The starting design is a 69-residue minibinder with four helices, set against the strands and loops of a DUF551 domain-containing protein from Pseudomonas. Every structure and binding outcome here is a computer prediction, not a measurement.

Target: MSFWQSIATAPKDGTEIILRRGDRVTSGAWIVWSNSESEFTSTGVYLGMVEYDSGTSWSSWDGGFTDEEPPTHWQPLPKAHAD

Starting binder: PKRLISRIHNKFQNFTPAIEEEVRNLVRELIRLIGDEGMTRAILQDKINMAPAFKQEAIRDLVEEVLAE

Co-folded model of the target and the binder:
Amino acid sequence: MSFWQSIATAPKDGTEIILRRGDRVTSGAWIVWSNSESEFTSTGVYLGMVEYDSGTSWSSWDGGFTDEEPPTHWQPLPKAHAD
Amino acid sequence: PKRLISRIHNKFQNFTPAIEEEVRNLVRELIRLIGDEGMTRAILQDKINMAPAFKQEAIRDLVEEVLAE
Repeated sequence: MSFWQSIATAPKDGTEIILRRGDRVTSGAWIVWSNSESEFTSTGVYLGMVEYDSGTSWSSWDGGFTDEEPPTHWQPLPKAHAD
Repeated sequence: PKRLISRIHNKFQNFTPAIEEEVRNLVRELIRLIGDEGMTRAILQDKINMAPAFKQEAIRDLVEEVLAE
């Protein structure tokens, strides 16, 4: 409980962390999202994709945060594999 | 095939355990639509690479399970 920090100090480099808003707690990260268009030849052969839009946002494992209800606090991810 | 691929892209980017079965069905649909395993793998790999890094392993595991069916 004493480990919660304001989201203003959270890393925005893609590092997975614990995100919180009220009772909602889940892992997530600051990510770059993008939209793309898939390209094909006239005969249906895949050529790859062309990115046409991108941005950044908090992304969470459970999908529980939005731009209107973002995370408010964070803490470092606990060591997930403690053998 | 662009519309299905766009749906897969969106579901990979917003992947959660709650939508896992829907995502499996979309991947199955793509396999049927494309037919060629090599092309299918290339398309899916591109969309995995665009997904959030912390989600990519789970999505890759799902894709490989469907491809093994």

The binder's first helix follows the target from W33 to F40, while its third lies against target S34, S36, F40, V45, Y46 and M49. From the fourth helix, binder F54 reaches into a pocket lined by target E16, G28, A29, I31, S59, S60 and W61. The binder loop carrying F15, T16 and P17 rests alongside, on target W61 and D62.

Each round makes replacements in the best design so far, called the reference.

## Round 1: K47L

Q: Binder K47, in the third helix, hydrogen-bonds to target S36. Is K47L worth making?

A: Probably, yes. A large gain in binding is predicted, and this becomes the reference. L47 settles against target M49, as does binder I5, though some neighboring contacts drop away. Leucine likely suits the greasy methionine better than a charged lysine does.

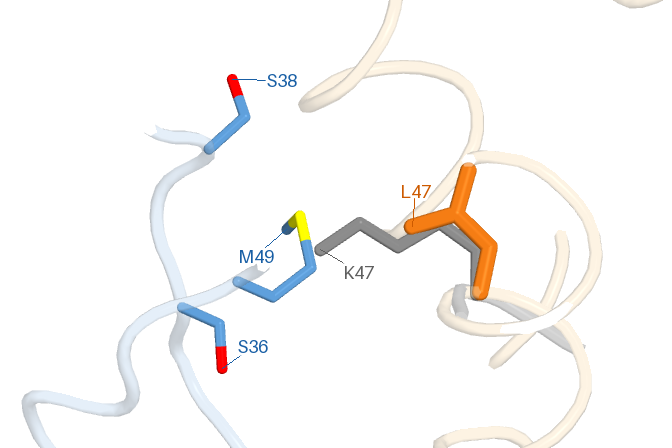
K47L, with the old side chain in gray, the new one in orange, and target S36, S38 and M49 in blue. In every panel, a dashed line is a polar contact in that particular model; the text goes by what most predictions agree on, which may be fewer bonds.

## Round 2: P52M and F54I

Q: Binder P52 touches target I31 from a loop, and binder F54 fills the pocket. With P52M and F54I, would the design hold the target more tightly or less?

A: Much less tightly, by prediction. The variant has no reliable placement on the target. Losing either the rigid proline or the flat aromatic ring could be responsible.

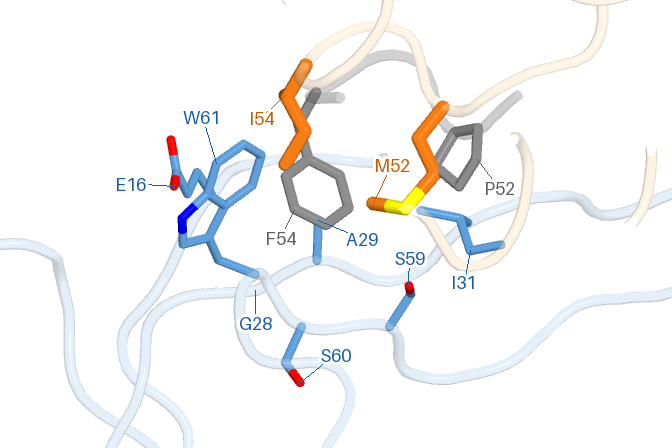
F54I and P52M near target I31, W61 and the rest of the pocket.

## Round 3: A42R

Q: Binder A42, in the third helix, rests on target Y46. Where does A42R stand against the reference?

A: About level in predicted binding, so alanine stays. Arginine also touches target Y46 but finds no new partner, suggesting that its length and charge add little.

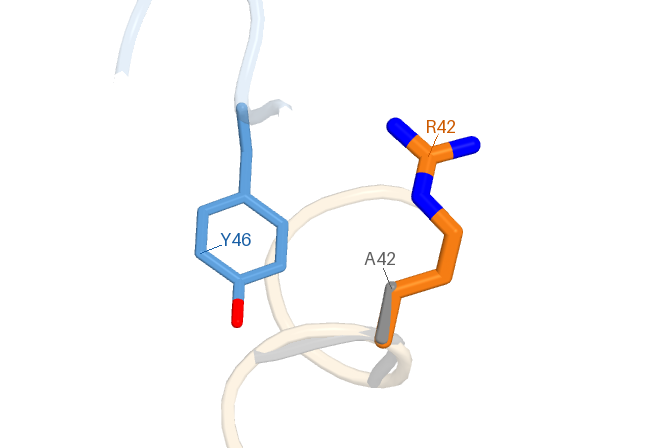
A42R beside target Y46.

## Round 4: F54K and K55F

Q: Next to the pocket-filling F54, binder K55 hydrogen-bonds to the target's S60 backbone and leans on its W61. How would F54K with K55F change the interaction?

A: It is expected to weaken sharply, and no dependable binding arrangement emerges. Burying a charge in the pocket may be costly, and phenylalanine at 55 cannot supply lysine's hydrogen bond.

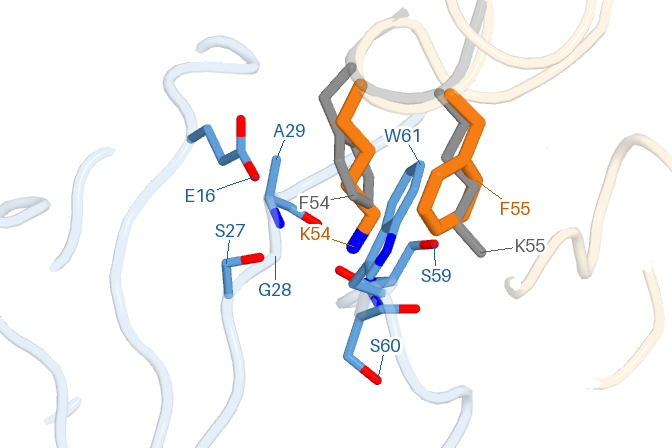
F54K and K55F, overlaid on the earlier design's pose, near target E16, S59, S60 and W61.

## Round 5: P52Y and A58M

Q: Binder P52 meets target I31, and binder A58, in the fourth helix, meets target W61. Do P52Y and A58M undermine what the reference does well?

A: Yes, predicted binding falls. Y52 adds target W33 and S59, and M58 still touches W61. But binder Q13 loses target W33, and binder K55 loses its bond to target S60. The added bulk may displace useful neighbors.

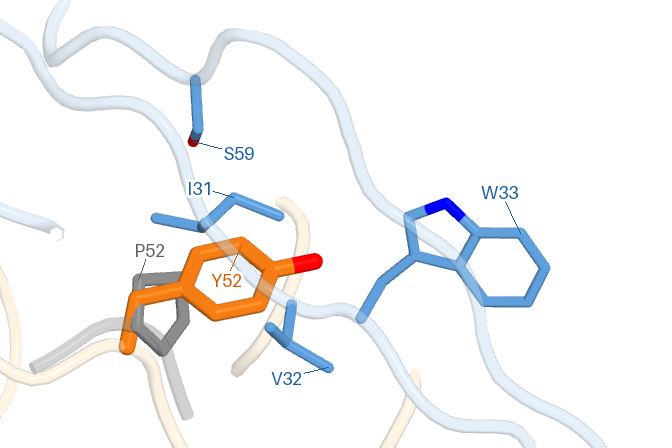
P52Y with target I31, V32, W33 and S59.

## Round 6: E20D and E69Q

Q: Neither binder E20, in the second helix, nor E69, at the chain's end, steadily touches the target. What is the effect of E20D with E69Q?

A: Positive. The predicted gain is large, and both replacements join the reference. Neither new residue makes steady contact, while binder T16 takes over from P17 against target W61. The contacts do not explain a gain this big.

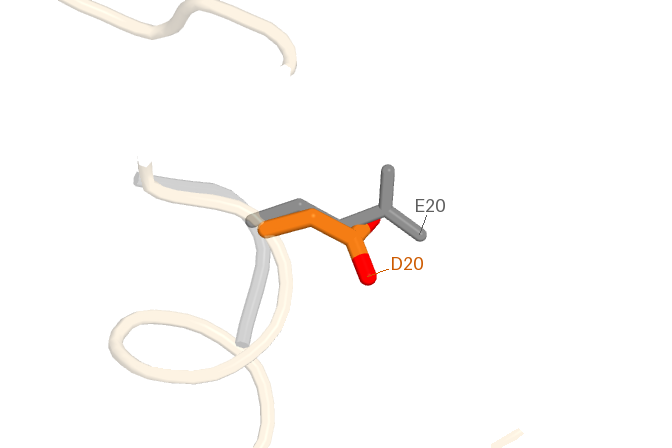
E20D, with no target residue close enough to draw.

## Round 7: P1V and I43W

Q: Binder P1 lies on target F40, and binder I43, in the third helix, on target Y46. Is P1V with I43W worth it?

A: Probably not; binding is predicted to fall steeply. W43 reaches both target rings, but V1 only grazes F40. Binder I5 and H9 gain contacts, while binder M39 loses target V45 and Y46, and binder K2 loses a hydrogen bond to the target's S38 backbone. Tryptophan may crowd this patch.

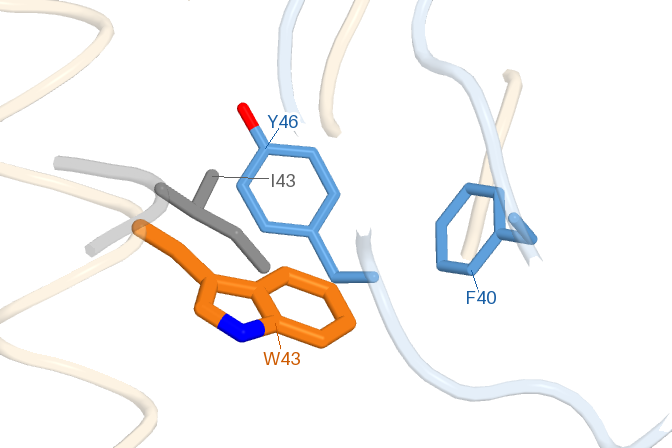
I43W with target F40 and Y46.

## Round 8: I5Y and K55Y

Q: Binder I5, in the first helix, nestles against target S38, F40 and M49, while binder K55 engages target S60 and W61. Would I5Y with K55Y bind better or worse?

A: Far worse, according to the prediction, which leaves the binder's position uncertain. Either site may lack room for a rigid ring.

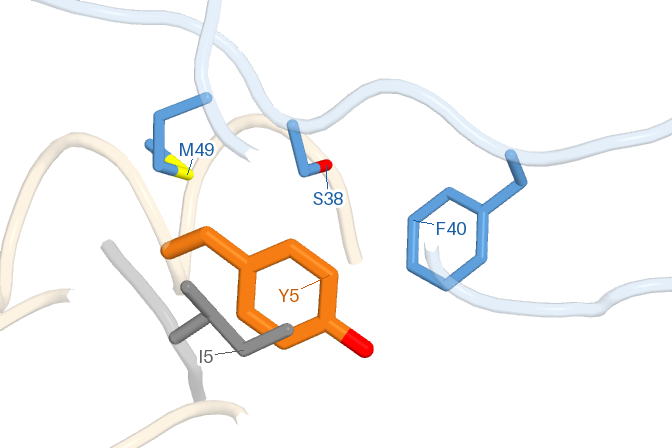
I5Y among target S38, F40 and M49.

## Round 9: M50N and F54H

Q: Binder M50, in the third helix, touches target M49, and binder F54 occupies the pocket. Where do M50N and F54H leave the design?

A: Behind the reference in computed binding. N50 hardly reaches the target, and binder L47 loses target M49. H54 hydrogen-bonds to the target's S59 backbone but gives up G28, I31 and S60. The new bond probably cannot repay the lost packing.

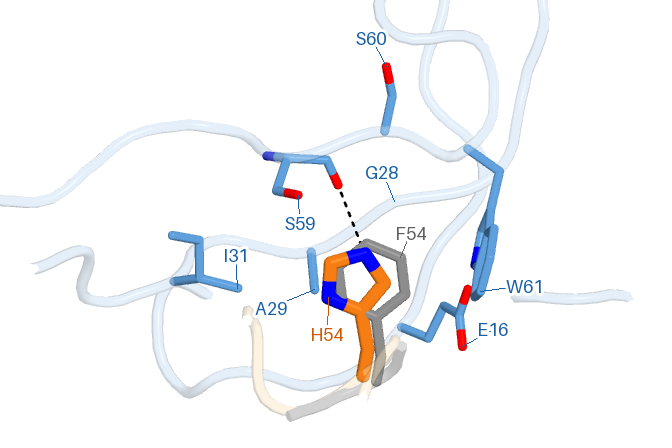
F54H in the pocket, including target E16, A29, S59 and W61.

## Round 10: D46Y and P52V

Q: Binder D46, in the third helix, hydrogen-bonds to target Y46, and binder P52 sits on target I31. How would D46Y with P52V change the interaction?

A: It would weaken greatly, by prediction, with no trustworthy complex to inspect. Removing the aspartate's hydrogen bond or loosening the loop could each contribute.

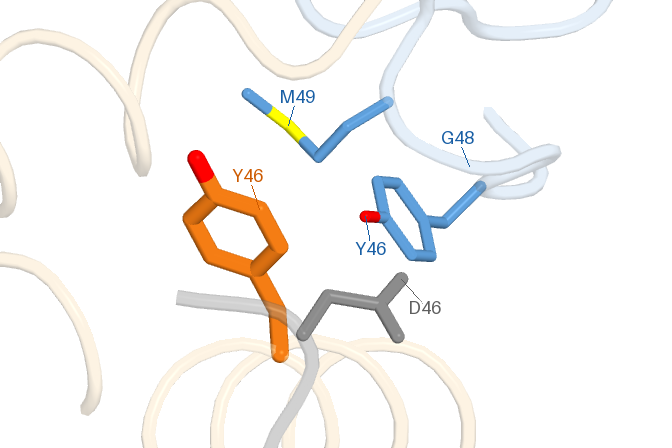
Binder D46Y, overlaid on the earlier design's pose, with target Y46, G48 and M49.

## Round 11: D46E and F54W

Q: With binder D46 bonded to target Y46 and binder F54 in the pocket, do D46E and F54W undermine the fit?

A: Yes, modelled binding drops heavily. E46 keeps that bond and adds one to the target's M49 backbone, and W54 bonds to target S59. However, W54 loses target I31, binder F15 and T16 leave target W61, and binder K2 loses its bond to target S38. Larger side chains may push the rest of the binder out of place.

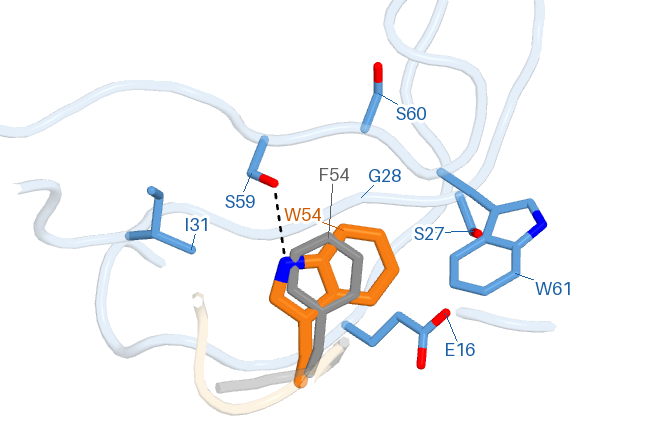
F54W with target residues including S27, I31, S59 and W61.

## Round 12: F54M

Q: Binder F54 spans the pocket from target E16 to W61. What is the effect of F54M alone on binding?

A: Negative, and strongly so in the prediction. Methionine misses target A29, I31 and W61, and binder K2 and T16 also lose contacts. Hydrophobicity alone seems insufficient: a flexible chain cannot cover the surface that a ring does.

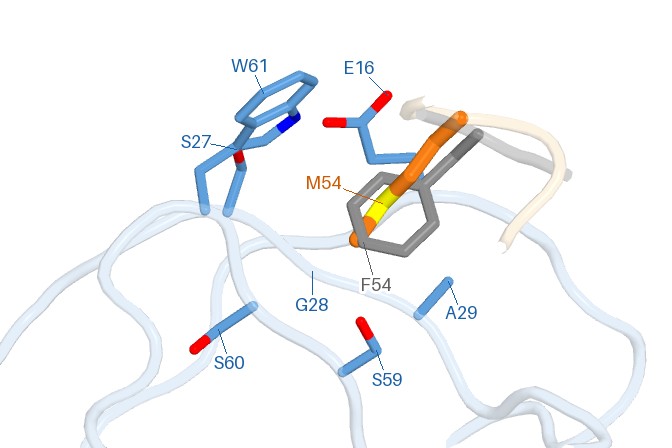
F54M with target residues including E16, G28, S59 and S60.

## Round 13: M39F and I43W

Q: In the third helix, binder M39 covers target V45 and Y46, and binder I43 shares that tyrosine. Is M39F with I43W worthwhile?

A: Probably not; a large loss of binding is predicted. No convincing docked position is found. Two bulky rings a helical turn apart may overfill the space.

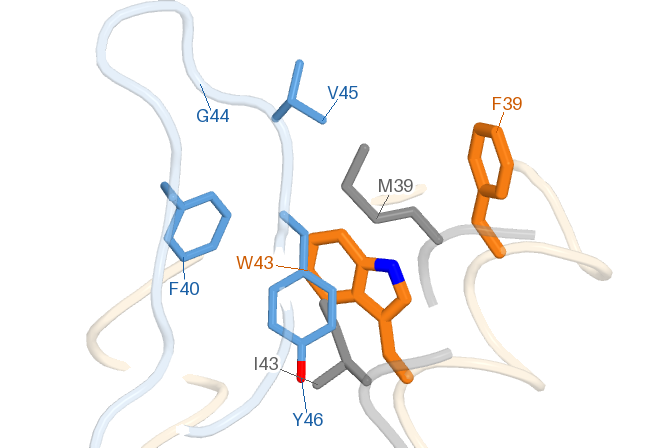
I43W and M39F by target F40, G44, V45 and Y46.

## Round 14: P1Y and M39F

Q: Binder P1 contacts target F40, and binder M39 contacts target V45 and Y46. Would P1Y with M39F make a better or worse binder?

A: A much worse one, as computed. The placement is too uncertain to read contacts from, though this end of the interface may have little room for extra rings.

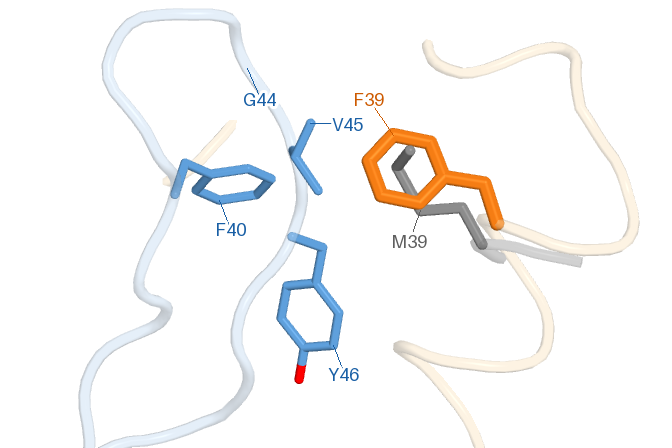
M39F near target F40, G44, V45 and Y46.

## Round 15: S6D and A42M

Q: Binder S6, in the first helix, has no steady partner, while binder A42 touches target Y46. Where does S6D with A42M stand?

A: Behind the reference in predicted binding. D6 skims target S36, E37 and S38, M42 stays on target Y46, and binder M39 loses target V45. Repulsion between the aspartate and target E37 is plausible, though S6D is not tested alone.

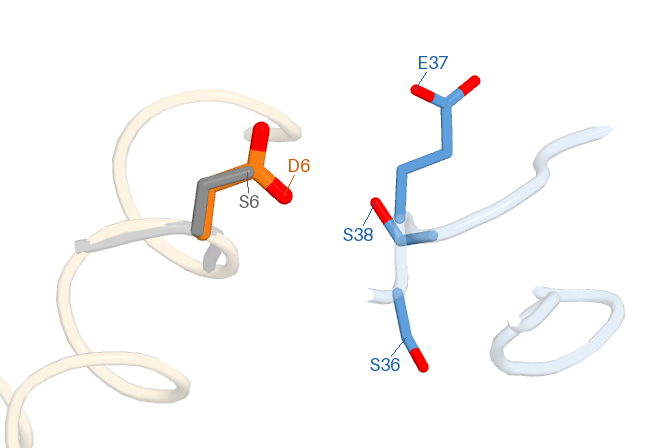
S6D beside target S36, E37 and S38.

## Round 16: P52I

Q: Binder P52 rests on target I31, just before the fourth helix. How would P52I alone change the interaction?

A: It is predicted to weaken markedly. Isoleucine keeps the I31 contact, yet binder F15 and T16 lose target W61. Proline's value probably lies in restraining the backbone, which fits the losses in variants carrying methionine, tyrosine or valine here.

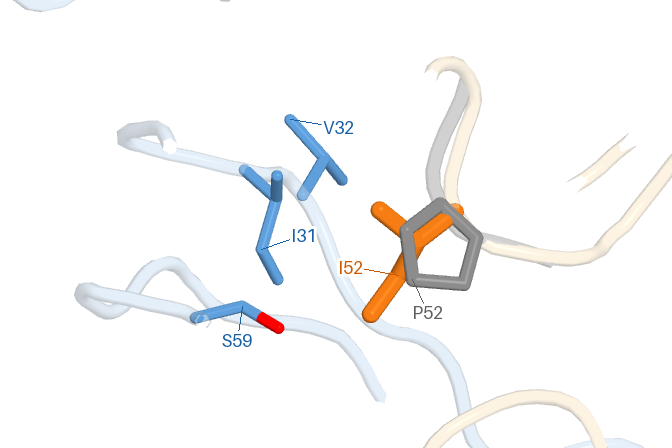
P52I with target I31, V32 and S59.

## Round 17: K55I

Q: Binder K55 bonds to the target's S60 backbone and lies along its W61. Does K55I undermine the reference?

A: Yes, expected binding falls a long way. Isoleucine cannot form the bond and only brushes W61, although binder P17 regains that ring. The position seems to prefer a long, flexible side chain with a polar tip.

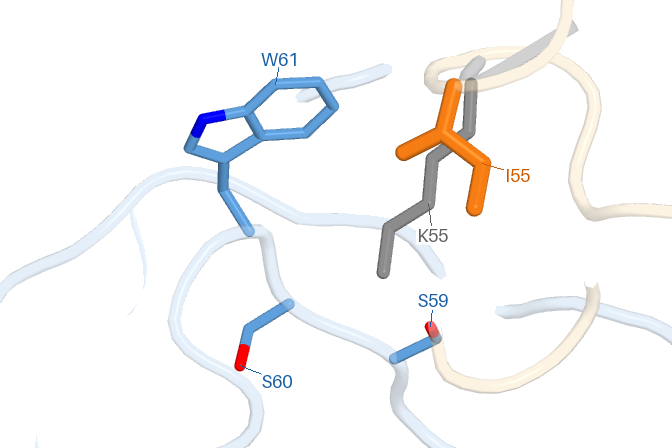
K55I near target S59, S60 and W61.

## Round 18: T16S and M50R

Q: Binder T16 touches target W61 and D62, and binder M50 touches target M49. What is the effect of T16S with M50R?

A: Negative, by prediction. R50 hydrogen-bonds to target S36 and the backbone of target M49, but S16 loses target D62 and scarcely meets W61. Losing threonine's methyl group, or placing a charge beside methionine, may outweigh the new bonds.

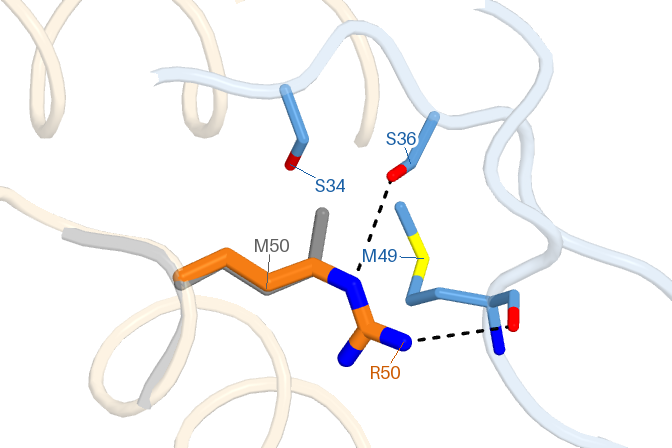
M50R with target S34, S36 and M49.

## Round 19: F54Y and K55Q

Q: Binder F54 fills the pocket, and binder K55 holds target S60 and W61. Is F54Y with K55Q worth making?

A: Probably, yes. A gain in binding is predicted, and both replacements are kept. Y54 retains every pocket contact and adds hydrogen bonds to target S59's side chain and the S59 and S60 backbone. Q55 stays on target W61 without lysine's bond. Binder P17 returns to W61, while binder K2 loses its bond to target S38. Tyrosine's hydroxyl likely adds polar partners without disturbing the ring's fit, though the credit cannot be split between the replacements.

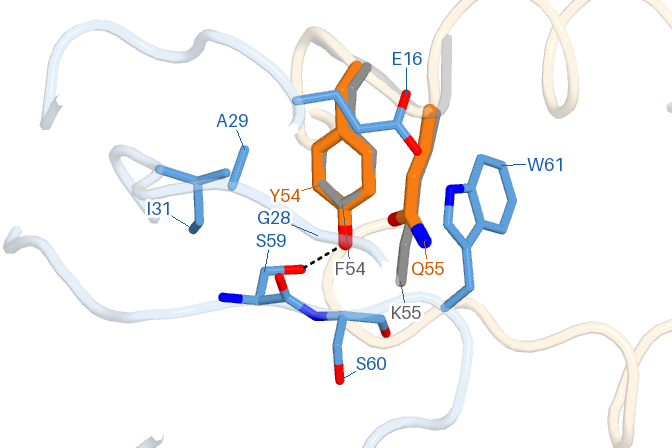
F54Y and K55Q at the pocket, including target S59, S60 and W61.

## What the target wants

The best design carries E20D, K47L, F54Y, K55Q and E69Q. It is predicted to bind far better than the start, with a confidently modelled interface.

Final binder: PKRLISRIHNKFQNFTPAIDEEVRNLVRELIRLIGDEGMTRAILQDLINMAPAYQQEAIRDLVEEVLAQ

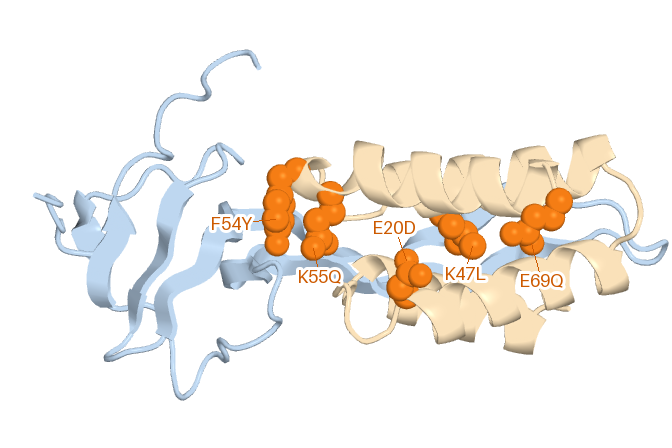
The whole final complex, with the target in pale blue, the binder in pale orange and side chains that differ from the start as orange spheres.

In the pocket, the predictions favor a six-membered aromatic ring at binder position 54, with tyrosine beside Q55 doing best. Position 55 appears to need a flexible, polar-tipped side chain lying on target W61. Proline at 52 is favored, as is keeping the binder's 15–17 loop against that same tryptophan.

Around target M49, the predictions favor leucine over lysine at binder position 47, flanked by the hydrophobic I5 and M50. Near target F40 and Y46, they favor retaining binder P1, M39 and I43 for packing and D46 for its hydrogen bond, while position 42 tolerates arginine. Away from the interface, E20D and E69Q help as a pair, for unclear reasons.

The predictions argue against adding bulky rings near target F40 and Y46, removing the ring at binder position 54, and possibly placing an acid beside target E37. Extra hydrogen bonds accompany a predicted gain only where the existing packing survives.